Engineer: Which surface does the binder cover? The target is molybdopterin converting factor subunit 1 from Pseudomonadota, and the binder is a 65-residue minibinder.

Target sequence: MVKLMYFAQLAETLDCTSEQVTLPVSVGNVSQLVDWLGRREDACWKALAGDKVAVMVNRQPSGPETAIKDGDEIAFIPERLK

Starting binder: SLEKRRKVAILARELRKHIKMIRKQNRGDPGRIAQDINEVLNIFRFFFRPYISAAKIERIIKALQ

Analyst: Two binder helices cover a hydrophobic patch on the target's strands, formed by M5, F7, M56, A75 and I77. Around it lie the target's polar K3, E12, T17, S18 and R59, and its C-terminal tail, R80 to K82. All structures and binding changes here are computed predictions, not lab measurements.

Engineer: What does the mutation H18Q do in the opening round?

Analyst: It comes out far ahead in the prediction and becomes the running best. Histidine, on binder helix 1, rests against target F7 and T17. Glutamine keeps the F7 contact and hydrogen-bonds to the backbone of target Y6 and A8. Its amide can both donate and accept hydrogen bonds, which probably suits this exposed backbone.

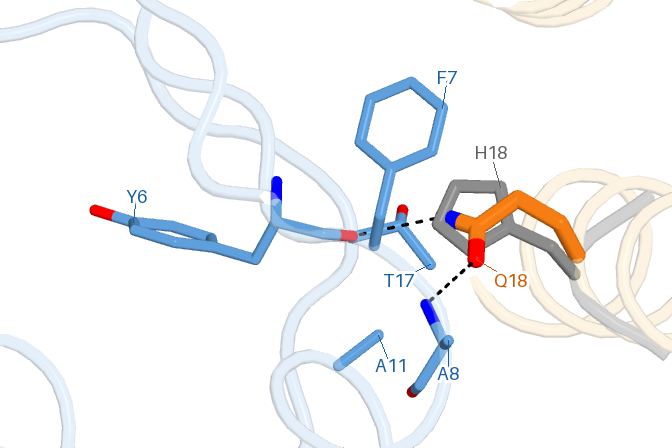
H18Q, with the old side chain in gray, the new one in orange, and target Y6, F7, A8, A11 and T17 in blue. In every panel, a dashed line is a polar contact in that particular model; the description keeps to bonds found in a majority of the models.

Engineer: And D36F, on helix 2?

Analyst: Predicted affinity is lower. Aspartate makes a salt bridge with target K3 and a hydrogen bond to target S18, whereas phenylalanine only leans on K3. Binder R32 also loses its bond to S18. The ring apparently cannot make up for those polar links.

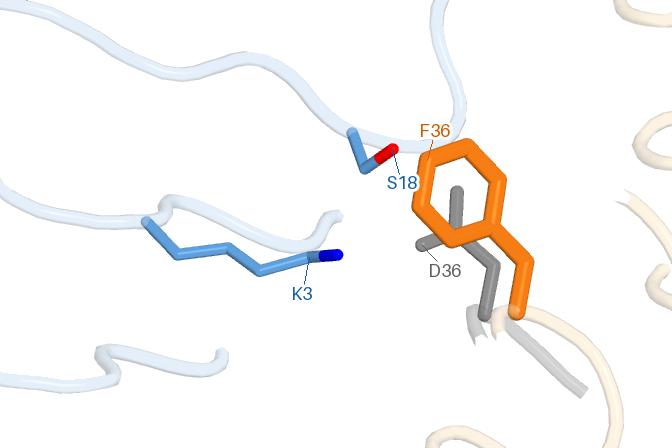
D36F beside target K3 and S18.

Engineer: What about Y51F, in the binder's loop?

Analyst: The predicted effect is neutral, so tyrosine stays. Either ring lies against target K82, suggesting that the hydroxyl adds little.

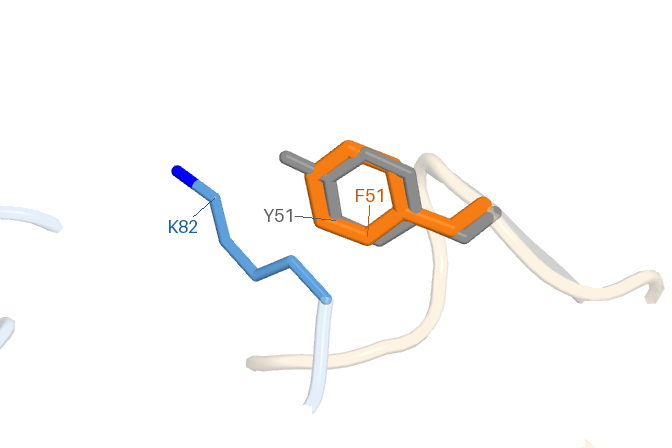
Y51F beside target K82.

Engineer: How do I43R, F46M and F47M fare together?

Analyst: They underperform badly in silico. In the running best, these helix 2 residues cover much of the target's sheet: I43 meets target M5, F7 and A75, F46 meets R59, and F47 meets A54, M56, I77 and K82. The variant cannot be placed reliably. Burying arginine in a hydrophobic patch is a plausible cause, but this round does not isolate it.

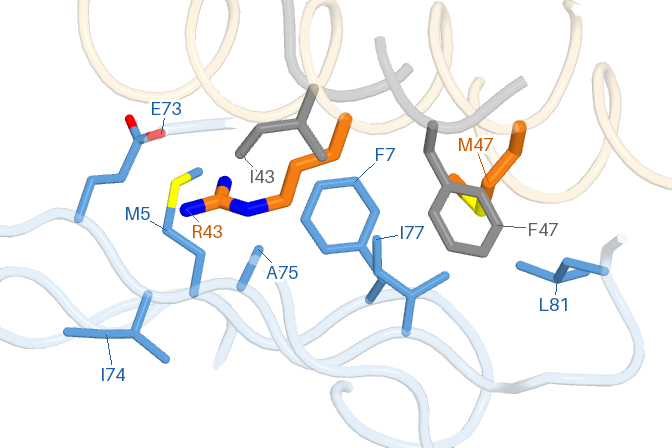
I43R and F47M laid onto the earlier design's pose, near target M5, F7, A75 and I77.

Engineer: What happens with Q18F?

Analyst: The predicted effect is strongly negative, and no dependable binding arrangement emerges. Phenylalanine cannot make glutamine's hydrogen bonds to the backbone of target Y6 and A8, and its bulk may crowd the site.

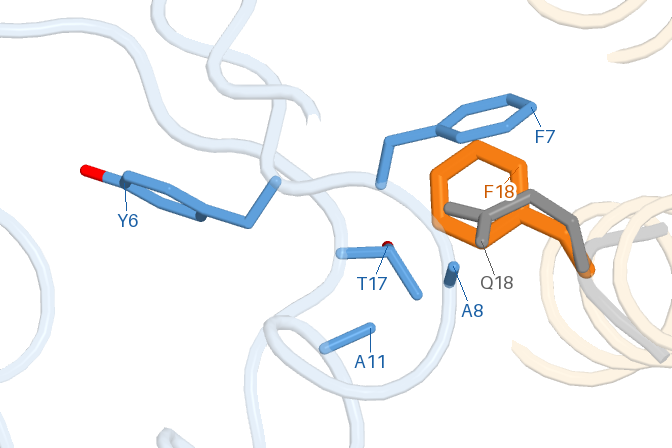
Q18F with target Y6, F7, A8, A11 and T17.

Engineer: And I22H, further along helix 1?

Analyst: It comes out far behind in the prediction. Histidine keeps isoleucine's contact with target T17 and even adds a hydrogen bond to it. Elsewhere, binder R32 loses target S18 and binder I43 loses target M5, while other contacts form. The binder may sit less well, but the contacts don't explain so large a drop.

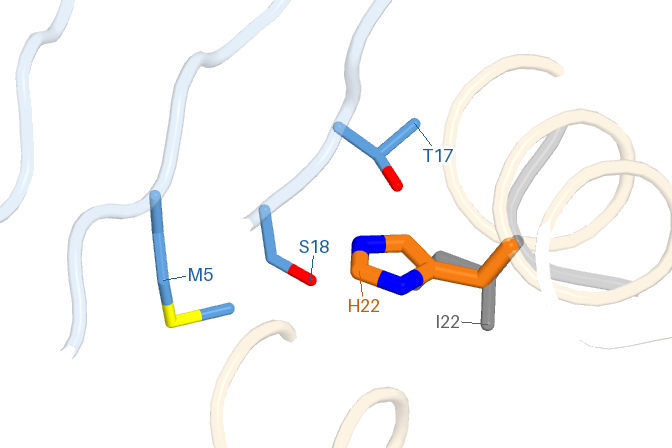
I22H near target M5, T17 and S18.

Engineer: What of K7R, L11Y and F47N in one round?

Analyst: Predicted affinity is much lower. All three original residues touch the target's tail: K7 bonds to the backbone of L81 and K82, L11 rests on L81, and F47 reaches K82 as well as the sheet. The variant's placement is uncertain, and no single mutation can take the blame.

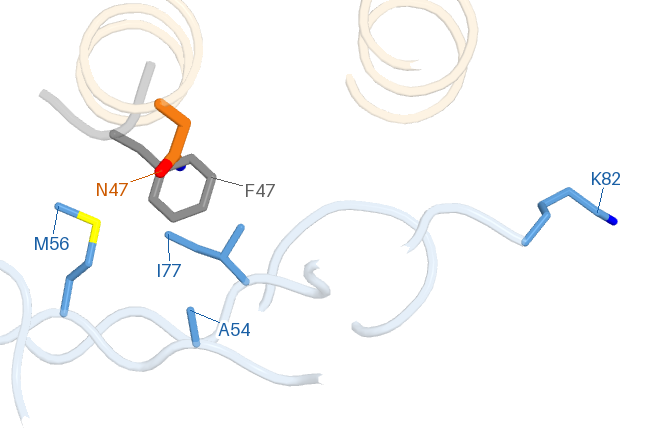
F47N with target A54, M56, I77 and K82.

Engineer: How does F46M do alone?

Analyst: It comes out level in the prediction and is not kept. Phenylalanine lies against target R59, while methionine only grazes M56 and R59. This suggests that the earlier loss with I43R and F47M was not due to F46M alone.

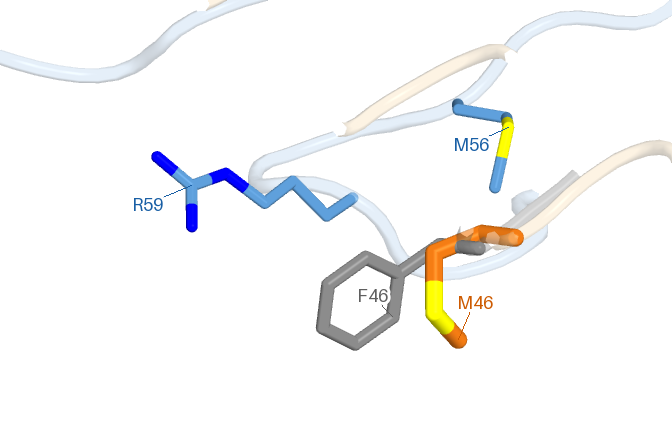
F46M beside target M56 and R59.

Engineer: And K7W?

Analyst: It underperforms by a wide margin in silico. Lysine, early in helix 1, hydrogen-bonds to the backbone of target L81 and K82, and with tryptophan the binder finds no convincing position. A rigid ring may be a poor substitute for a flexible, positive side chain near the target's C-terminus.

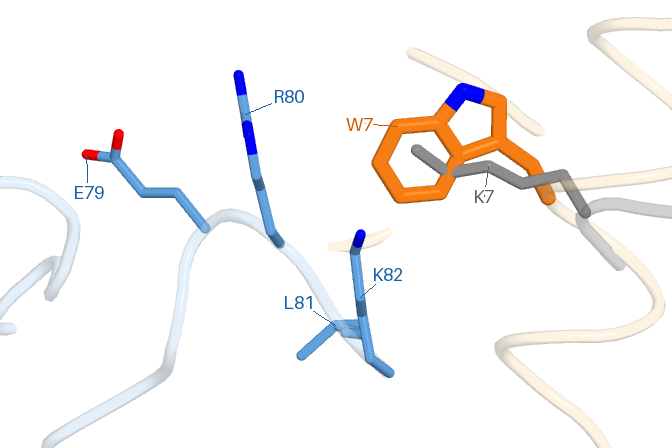
K7W near target E79, R80, L81 and K82.

Engineer: What does F48W do?

Analyst: The predicted effect is negative. Phenylalanine, on helix 2, touches target L81, and tryptophan touches both L81 and K82. The contacts alone don't account for the loss.

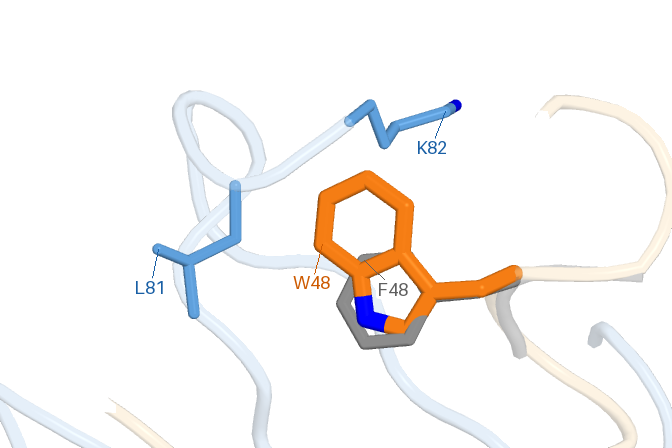
F48W beside target L81 and K82.

Engineer: How about N26F, on helix 1?

Analyst: It strongly outperforms the running best in silico and is carried forward with H18Q. Asparagine has no stable contact with the target, and phenylalanine only brushes target T17 and S18. Its binder neighbor Q25 gains a hydrogen bond to the S18 backbone. The ring may help seat this end of the helix, though the contact changes are small for such a gain.

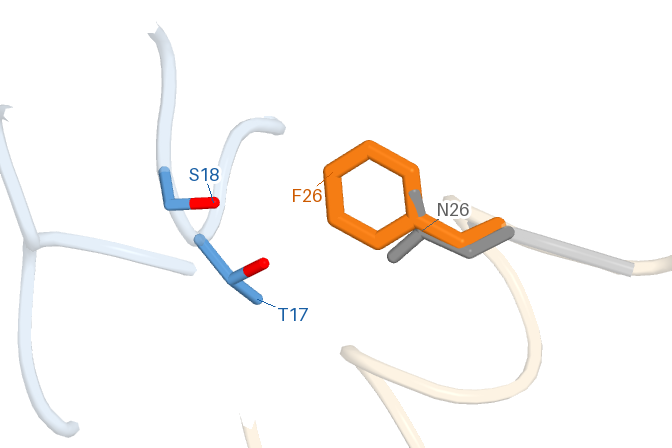
N26F near target T17 and S18.

Engineer: What follows from combining I10E, E39D and F47L?

Analyst: Predicted affinity is higher, and all three join the running best. On helix 1, I10 has no lasting target contact, while E10 forms a salt bridge with target R80 and rests on L81. D39, like the glutamate it replaces, pairs with target K3 and touches M5, still close to the negative E73. L47 keeps only target K82 from phenylalanine's contacts, but binder I43 now reaches target M56, R59 and I77. Binder K7 lets go of target K82. The new salt bridge and the repacking may both help, but the credit cannot be divided.

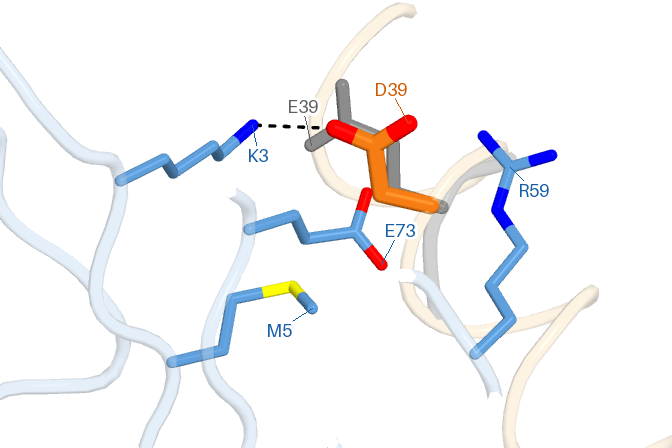
E39D among target K3, M5, R59 and E73.

Engineer: And K7M with I22V and N42E?

Analyst: Predicted affinity is about unchanged, so none is kept. Methionine gives up lysine's hydrogen bond, now to the backbone of target R80, and hardly reaches the tail. Valine still touches target T17, and glutamate still lies against target R59, which gains a salt bridge with binder D39. Lysine therefore seems dispensable here, unless the other mutations compensate.

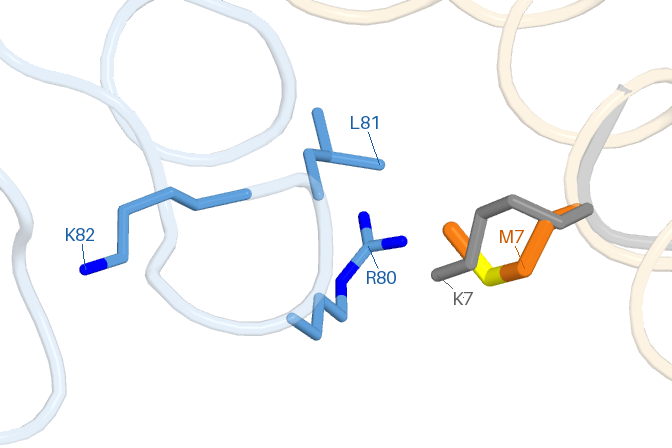
K7M near target R80, L81 and K82.

Engineer: What about R32D, D39Y and F44I, all on helix 2?

Analyst: That variant comes out far behind in the prediction. In the running best, R32 bonds to target S18, D39 pairs with target K3, and F44 sits against target F7. The variant has no trustworthy pose, so which of these changes matters most is unclear.

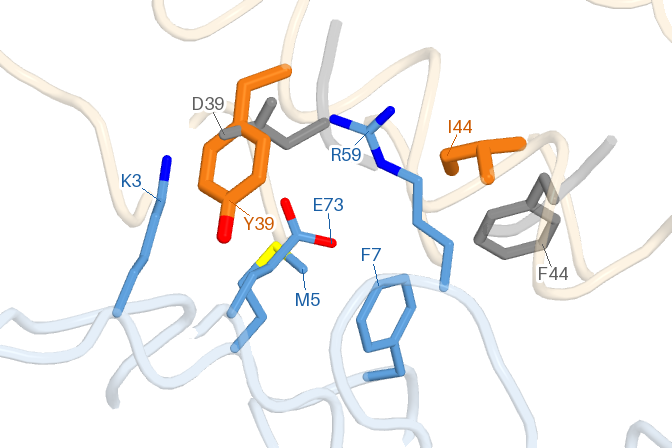
D39Y and F44I laid onto the earlier design's pose, with target K3, M5, F7, R59 and E73.

Engineer: How does the round with M21N, D36Q and F46I go?

Analyst: It ties in silico, and the running best stands. M21 on helix 1 rests on target A11 and E12, whereas asparagine only skims E12 and T17. Q36 replaces the salt bridge to target K3 with a hydrogen bond and keeps the bond to S18. Position 46 moves from target M56 and P61 to R59. These sites seem tolerant, though opposing effects could cancel.

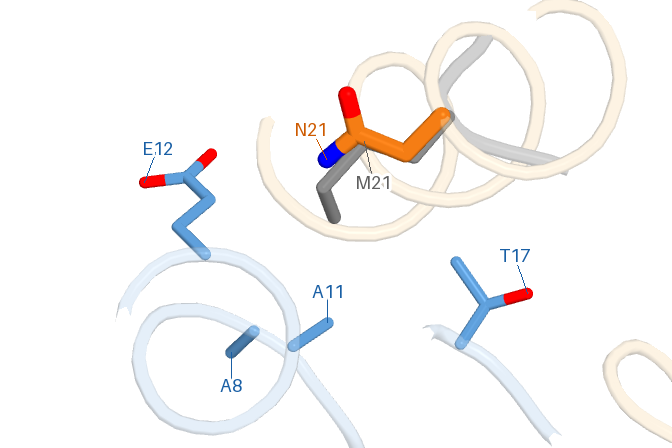
M21N near target A8, A11, E12 and T17.

Engineer: And Q18V?

Analyst: Predicted affinity is far lower. Valine makes no persistent target contact, losing both the F7 packing and the backbone bonds to Y6 and A8. With histidine, phenylalanine and valine all well behind, glutamine's reach and its amide appear to be what this site needs.

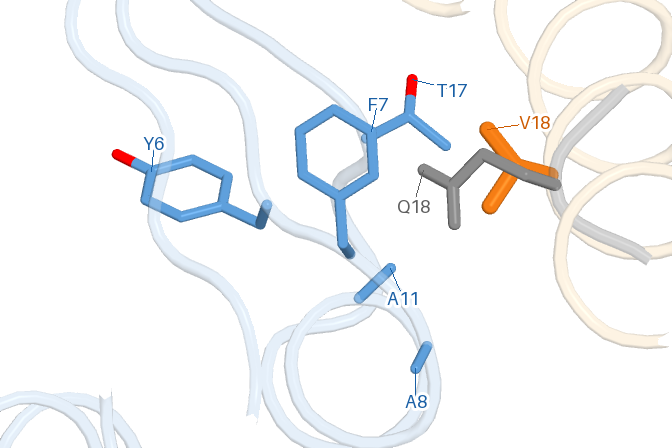
Q18V with target Y6, F7, A8, A11 and T17.

Engineer: What does D36N change?

Analyst: The predicted effect is negligible, and aspartate stays. Asparagine loses the salt bridge but hydrogen-bonds to target K3 and S18. Taken with the glutamine and phenylalanine variants, this suggests that hydrogen bonding matters more here than charge.

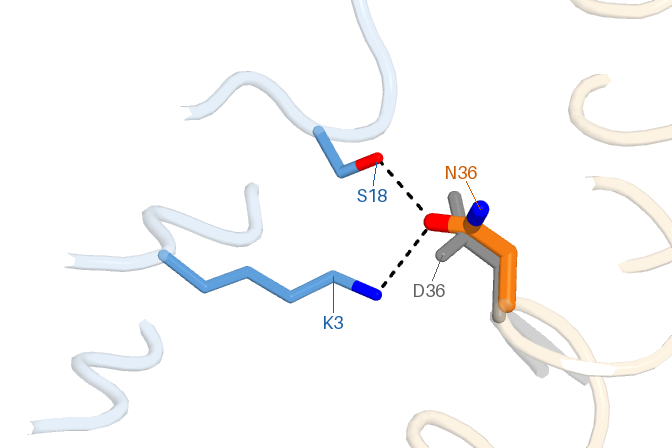
D36N beside target K3 and S18.

Engineer: And its neighbor, Q35E?

Analyst: It comes out even in the prediction and is not adopted. Glutamine scarcely meets target K3, while glutamate forms a salt bridge with it. Binder D36 and D39 already pair with that lysine, so another acid may add little.

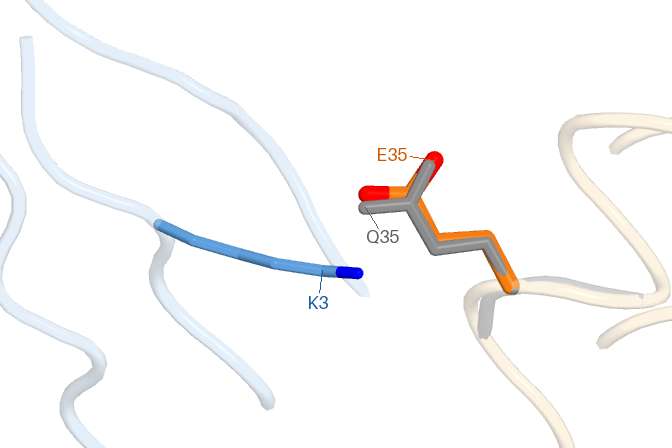
Q35E beside target K3.

Engineer: What about N42E by itself?

Analyst: It performs on a par with the running best in silico, so asparagine remains. Both side chains lie against target R59. The salt bridge between binder D39 and R59 appears again, without evident benefit.

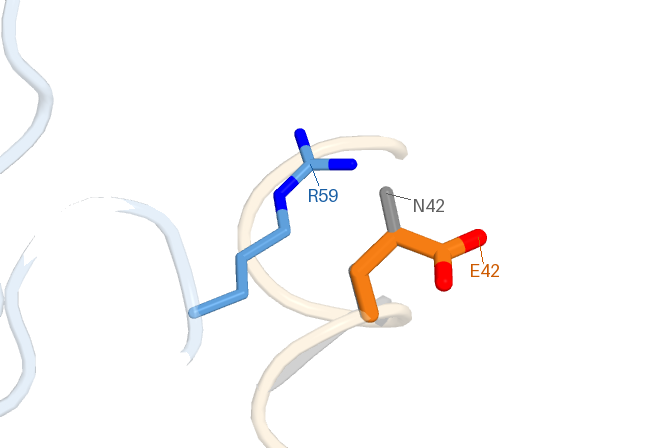
N42E beside target R59.

Engineer: Which design ranks best overall?

Analyst: The one carrying I10E, H18Q, N26F, E39D and F47L. It comes out far ahead of the start in the prediction, with a confidently modelled interface.

Its sequence is: SLEKRRKVAELARELRKQIKMIRKQFRGDPGRIAQDINDVLNIFRFLFRPYISAAKIERIIKALQ

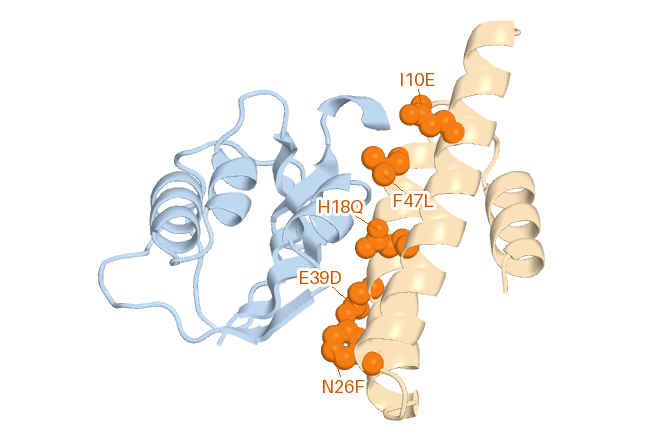
The whole final complex, with the target in pale blue, the binder in pale orange and side chains that differ from the start as orange spheres.

Engineer: So what does this target want from a binder?

Analyst: The predictions most clearly favor glutamine at binder position 18, bonding to the backbone of target Y6 and A8, and phenylalanine at 26, next to binder Q25 and its bonds to target T17 and S18. They favor hydrophobic cover for target F7 and the nearby sheet, supplied by binder V40, I43 and F44, although no mutation isolates those positions. Position 36 does best with a hydrogen-bonding partner for target K3 and S18, and 22 with a compact aliphatic residue. Acids at 10 and 39, facing target R80 and K3, are favored as a set with leucine at 47.

The predictions argue against replacing Q18, and against tryptophan at 7 or 48, histidine at 22 and phenylalanine at 36. Arginine at 43, asparagine at 47 and tyrosine at 39 are suspect, but only from combined mutations. Extra salt bridges to target K3 or R59 bring no predicted gain.